# Designing a Minibinder Against an Archaeal N-Acetyltransferase

Y137 is the landmark of this site: a broad aromatic side chain on the target, at the start of a helix and beside an exposed strand. The target is an N-acetyltransferase from Halobacteriales, one of a family of enzymes that move an acetyl group from acetyl-CoA to an amine. The binder is a 69-residue minibinder. Every structure and every binding effect described here is computed, not measured in a laboratory.

Target: MDRDTVTGTLRRYEPRDRDAVWHLHRTALSEAGTDPTDVPDIDDLRDVRATYLDTGGEFLVCELERNEPSKRERGERGAKRLARPASDAARESIDGQTGDIVAMGGLAVSDGDGEIPPDAGELLRIAVHPDHQRAGYGSAIVVGLEDAARERGLDRVFLWTAQRQRSAVSFYRSRGYEGTGHRTEGEYELLRFEQALDGDPVTPGVGDE

Starting binder: GTTFTLVRFKNKSGNEYDVMILKSEKDGKERAFLFEYRENEDGEEEVKPIEADRPPSEVLKRLEELKKQ

A model of the two together, with the target as the first chain:
Amino acid sequence: MDRDTVTGTLRRYEPRDRDAVWHLHRTALSEAGTDPTDVPDIDDLRDVRATYLDTGGEFLVCELERNEPSKRERGERGAKRLARPASDAARESIDGQTGDIVAMGGLAVSDGDGEIPPDAGELLRIAVHPDHQRAGYGSAIVVGLEDAARERGLDRVFLWTAQRQRSAVSFYRSRGYEGTGHRTEGEYELLRFEQALDGDPVTPGVGDE
Amino acid sequence: GTTFTLVRFKNKSGNEYDVMILKSEKDGKERAFLFEYRENEDGEEEVKPIEADRPPSEVLKRLEELKKQ
Repeated sequence: MDRDTVTGTLRRYEPRDRDAVWHLHRTALSEAGTDPTDVPDIDDLRDVRATYLDTGGEFLVCELERNEPSKRERGERGAKRLARPASDAARESIDGQTGDIVAMGGLAVSDGDGEIPPDAGELLRIAVHPDHQRAGYGSAIVVGLEDAARERGLDRVFLWTAQRQRSAVSFYRSRGYEGTGHRTEGEYELLRFEQALDGDPVTPGVGDE
Repeated sequence: GTTFTLVRFKNKSGNEYDVMILKSEKDGKERAFLFEYRENEDGEEEVKPIEADRPPSEVLKRLEELKKQ
């Protein structure tokens, strides 16, 4: 039996996650074969709080449980303290470190004049770190966002994903999302998926619940 | 917050399973998501949800082992 057990936390984004979220976004795009220069400006990731949290939406991350540093690792930090940083920016970088963020995703809601219907939420920026794929982190993020949408009284969620993202397409179909549209943007074919939130998700049969 | 526990294991037939357990800290409710993962002939991931009323016995054993910890 394999001993591959990992624990962590599915939680709301915090401002100190900003650099980790940016890195995850770029890393996931690169590994999927998408040139980051081909992706439009990502203003929402520059200010996740203003875009997702202050507007009534949600932004979740999966953070792995952190191991304690060894004595050798503390000694290496001590040596770096002899070479003191010259600015608060260097201290902010050290203080801004979070545990490993291995997945993320956002729920956007209507702001009264946008394209999101008042009874729906849009799932955006769902990404899983390439080294942690095939591990259920995408499921955790999507379930958490669906729960957030239910808590807000929304009737359904929808998203757009590139057709070339075959694992993502297969994942949404396996969760019962229905295809509701398509569009072409440049060289990319995008598929729209939607799911109603009028019941509990199907719970896998893992014995008594 | 919500904690997660991810367990990956193989059964005797070589099939890989991921078990993602989410536990809410507010009310202690747990959800489990069980998937069988395999690669097709092109090397692409295929996902099979585990049947809700008949999980493989190896999955049940592993979940019971986790509950005892």

In the starting model, the binder's strand 1 lies alongside the target strand that runs from D4 to R11. Binder residues T2, F4, L6 and R8 pair with it backbone to backbone. F4, L6 and M20 rest against Y137. Around this greasy center sit charged pairs: binder R31 with target D147, and binder E44 with target R166.

Each variant below is compared with the reference, meaning the best design so far. The starting binder is the first reference.

## 1. V7P

This variant makes one edit, V7P, in the middle of strand 1. It is predicted to bind much worse, so the reference stays as it was. V7 makes only slight contact with the target's D4 and T5. With P7, the modelling no longer settles on a trustworthy placement of the binder. A likely reason is that proline's ring restricts the backbone and removes its N–H, which suits a pairing strand poorly.

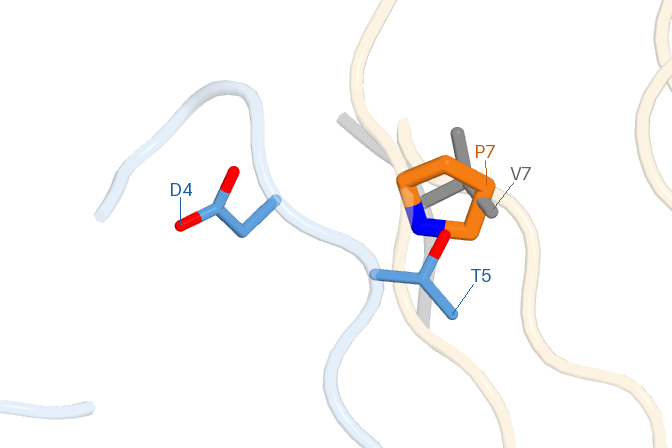
Close-up of V7P with target residues D4 and T5; the old side chain is gray, the new one orange and the target blue. These views use one predicted model apiece and draw its polar contacts as dashes; the discussion ignores those that don't recur across predictions.

## 2. P49M

The edit is P49M, in strand 4. The variant is predicted to bind much better and becomes the new reference. P49 has no lasting contact with the target. M49 lies against F171, R175 and P204, and its backbone hydrogen-bonds to S174. The whole pose shifts as well: E46 now forms a salt bridge with R166, and the backbone of V47 bonds to S170. Part of the gain may come from replacing proline, which has no backbone N–H to offer, with a residue that has one.

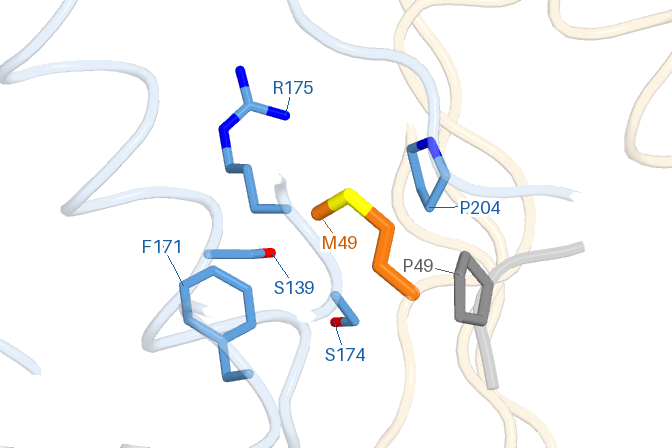
Close-up of P49M with target residues S139, F171, S174, R175 and P204.

## 3. G1S

Here the edit is G1S, in the loop that leads into strand 1. The variant is predicted to bind worse, and the reference is kept. G1 just grazes the target's L10, while S1 rests against R11. Locally that looks like a gain, but the salt bridge between E46 and R166, far along the binder, disappears from the model. The contacts offer no clear explanation for the result.

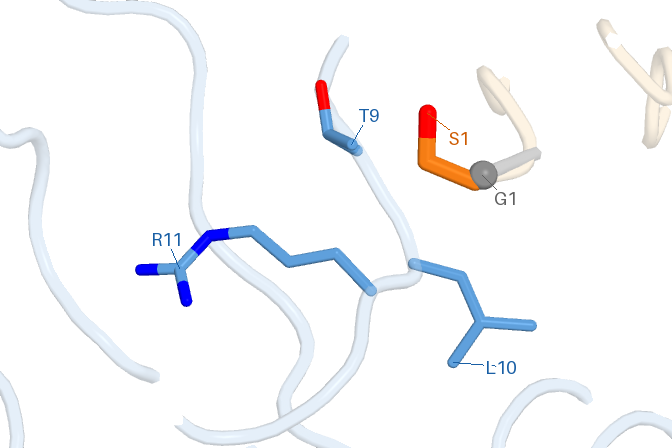
Close-up of G1S with target residues T9, L10 and R11.

## 4. R31V, Y37V and E46N

Three edits are made together: R31V and Y37V in strand 3, and E46N in strand 4. Much worse binding is predicted, and the reference does not change. R31 forms a salt bridge with D147, and V31 only brushes V202 and T203. Y37 lies against R134 and its side chain hydrogen-bonds to the backbone of A135, whereas V37 has no lasting contact. E46 forms a salt bridge with R166, and N46 merely skims R166, S167 and S170. The variant thus gives up two charged pairs and a polar contact, a plausible cause of the drop, though it cannot show which edit matters most.

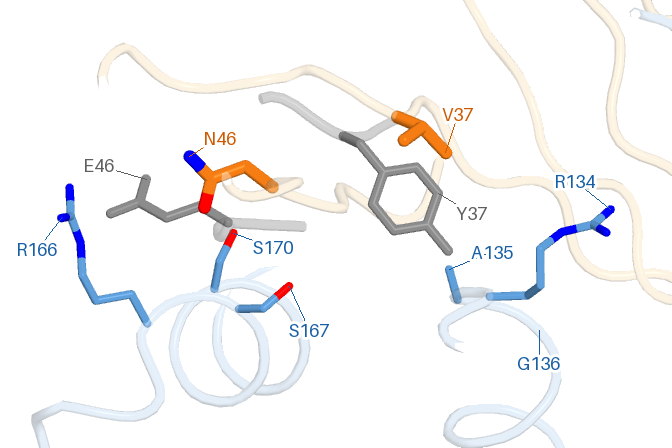
Close-up of E46N and Y37V with target residues R134, A135, G136, R166, S167 and S170.

## 5. V47Q

The edit is V47Q, in strand 4. Predicted binding falls sharply, so the variant is set aside. V47 rests against A135 and F171, and its backbone bonds to S170. Q47 keeps the backbone bond but loses both side-chain contacts. Elsewhere, R8 moves off R134 and the E46 salt bridge with R166 is lost. The likely problem is polarity: glutamine is a poorer match than valine for the nonpolar surface of A135 and F171.

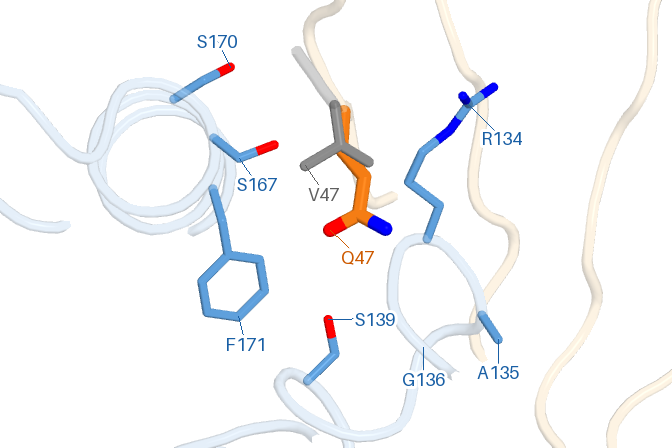
Close-up of V47Q with target residues R134, A135, G136, S139, S167, S170 and F171.

## 6. D53Q

This variant carries D53Q, near the end of strand 4. It is predicted to bind much worse than the reference, which is retained. D53 forms a salt bridge with the target's R175 and touches P201; Q53 has no lasting contact at all. The E46 salt bridge with R166 goes too. Glutamine is polar but uncharged, so it probably cannot replace the attraction between aspartate and arginine.

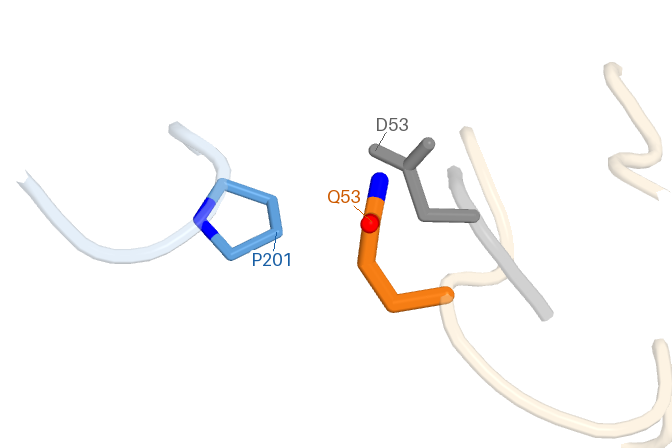
Close-up of D53Q, with the old binder laid onto the new pose, and target residue P201.

## 7. A52N

The edit is A52N, next to D53 in strand 4. The variant is predicted to bind worse, and the reference stands. A52 sits against P204. N52 instead hydrogen-bonds to R175, the same arginine that D53 holds in the reference, and the D53 salt bridge is lost. One reading is that a neutral hydrogen-bonding partner is a weak exchange for a charged one.

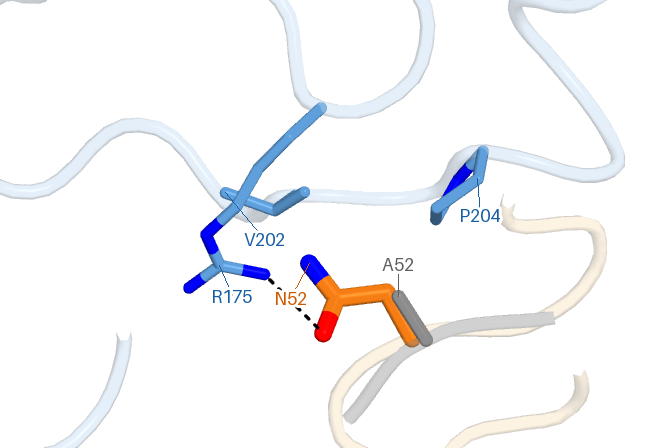
Close-up of A52N with target residues R175, V202 and P204.

## 8. M49F

Position 49 is edited again, this time as M49F. Much worse binding is predicted, and M49 remains in the reference. F49 still lies against F171 and R175 and adds contact with S174, but it leaves P204 and loses the backbone bond to S174. The E46 salt bridge with R166 also vanishes. Phenylalanine is bulkier and stiffer than methionine, which may keep the strand from settling as before.

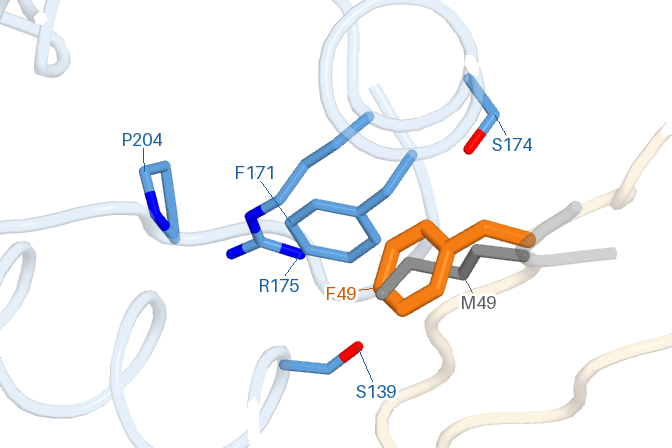
Close-up of M49F with target residues S139, F171, S174, R175 and P204.

## 9. L6R

The edit is L6R, in strand 1. The variant is predicted to bind worse, leaving the reference in place. The backbone pairing with V6 survives, so the change lies in the side chain. L6 rests against Y137; R6 turns up against V6 and A135 instead. Leucine's nonpolar side chain probably suits the aromatic ring better than a charged one does.

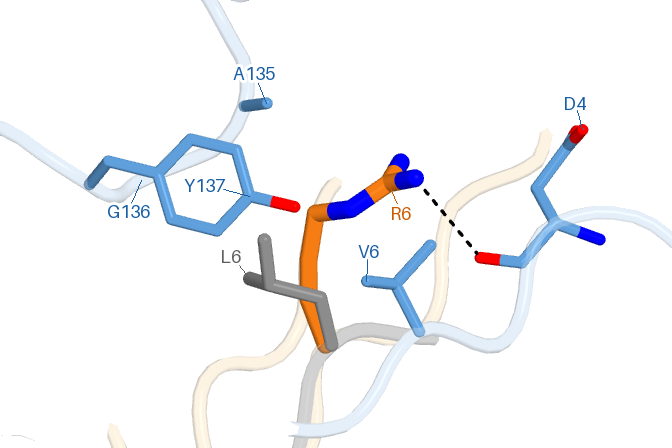
Close-up of L6R with target residues D4, V6, A135, G136 and Y137.

## 10. G1S, V7I and D18E

Three edits arrive together: G1S in the opening loop, V7I in strand 1 and D18E in strand 2. The variant is predicted to bind better and becomes the new reference. S1 rests against R11, where G1 only grazes L10. I7 makes the same slight contact with D4 and T5 as V7. D18 lies against R134, while the side chain of E18 hydrogen-bonds to the backbone of A135 and G136. Glutamate's extra length may help it reach them, but the gain belongs to the set. The E46 salt bridge with R166 is absent here too, so its loss alone does not settle an outcome.

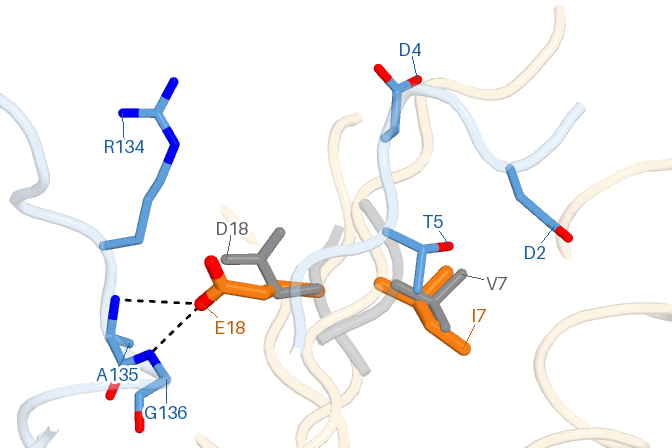
Close-up of D18E and V7I with target residues D2, D4, T5, R134, A135 and G136.

## 11. K67E

The edit is K67E, in the binder's helix. Better binding is predicted, and this variant takes over as the reference. K67 has no lasting contact. E67 touches M1 and forms a salt bridge with R3. The simplest inference is charge: a positive side chain near a target arginine gives way to a negative one. L6 also gains contact with R134 and G136, and the side chain of R8 bonds to the backbone of Q133.

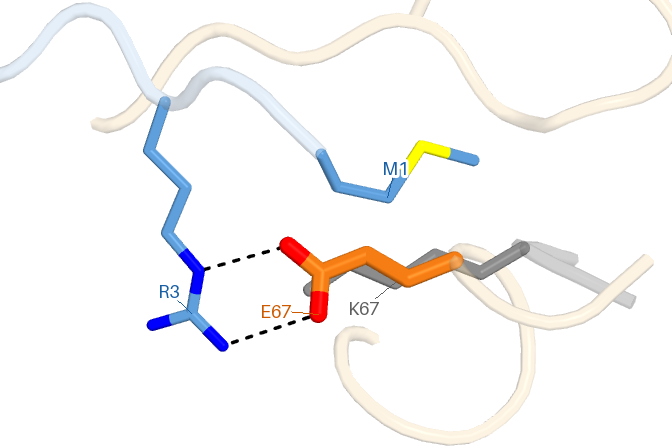
Close-up of K67E with target residues M1 and R3.

## 12. M49E

Position 49 changes once more, with M49E. The variant is predicted to bind about as well as the reference, which is kept. E49 retains the backbone bond to S174 and forms a salt bridge with R175, but it gives up contact with F171, and D53 loses its own salt bridge with R175. One charged pair seems to replace another, which would fit the even result.

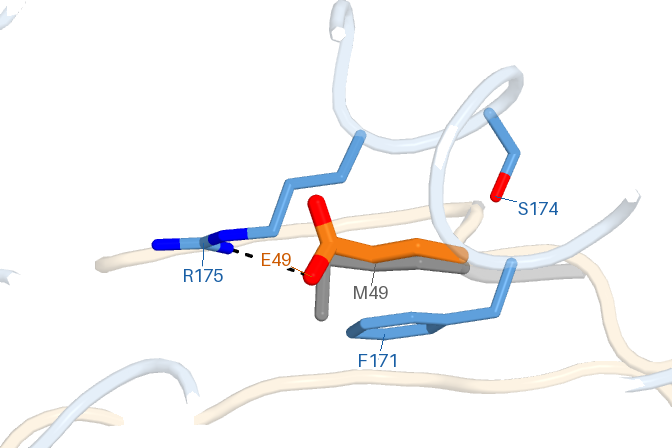
Close-up of M49E with target residues F171, S174 and R175.

## 13. E30Q

The edit is E30Q, in strand 3. Predicted binding is essentially unchanged, and E30 stays. Neither side chain has a lasting contact with the target, so removing the charge here probably matters little. F9 gains contact with R3, without visible benefit.

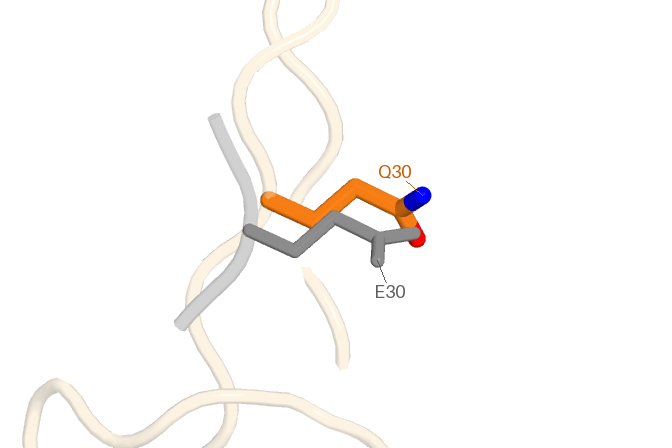
Close-up of E30Q, where no target residue is close enough to be drawn.

## 14. P55D

This variant makes the edit P55D, in the loop after strand 4. It is predicted to bind about equally well, and the reference is not replaced. Neither P55 nor D55 keeps a steady contact, which is consistent with a position outside the working interface.

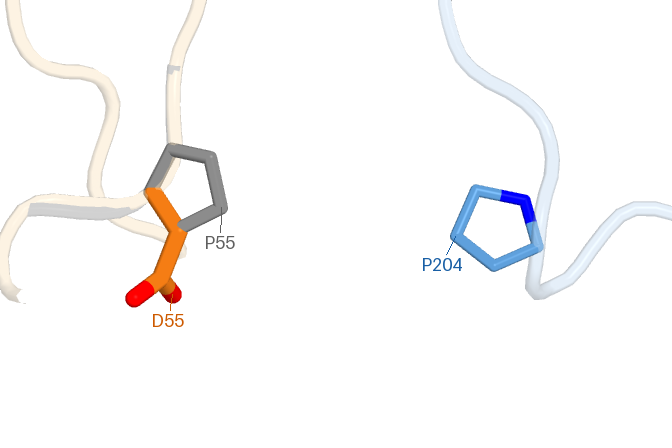
Close-up of P55D with target residue P204.

## 15. P55S

The same loop position is edited as P55S. No real change in binding is predicted, so P55 is retained. S55 also lacks a lasting contact. D53 gains contact with P201, but this does not shift the result.

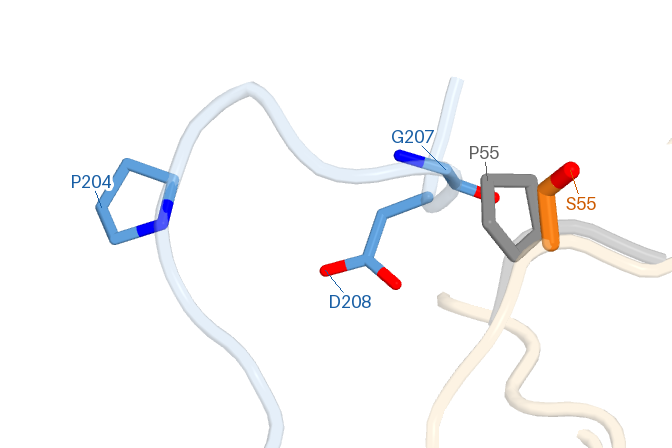
Close-up of P55S with target residues P204, G207 and D208.

## The final design

The best design is the K67E variant. It differs from the starting binder by G1S, V7I, D18E, P49M and K67E, and is predicted to bind much better.

Final binder: STTFTLIRFKNKSGNEYEVMILKSEKDGKERAFLFEYRENEDGEEEVKMIEADRPPSEVLKRLEELEKQ

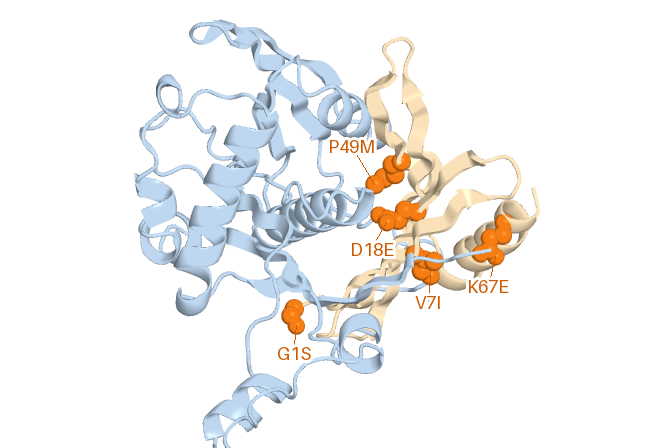
The whole final complex, with the target in pale blue, the binder in pale orange and the side chains that differ from the start as orange spheres.

## What this target wants from a binder

The predictions favor a binder strand paired with target residues D4 to L10, with nonpolar side chains facing Y137. Leucine at position 6 is preferred to arginine, and proline at position 7 is to be avoided.

Strand 4 is the second anchor. Position 47 favors a small nonpolar side chain against A135 and F171. Position 49 accepts methionine or glutamate, both of which keep the backbone bond to S174; proline and phenylalanine, which lack it, fare much worse.

Charge should answer charge. The target's R175 favors an acidic partner, usually D53, and R3 favors glutamate at position 67. Keeping R31, Y37 and E46 looks prudent, though they were only tested together. Glutamate at position 18 is promising but was never tested alone, and G1S is predicted to hurt by itself yet belongs to a successful set. Positions 30 and 55 appear free to vary, at least for the edits tried.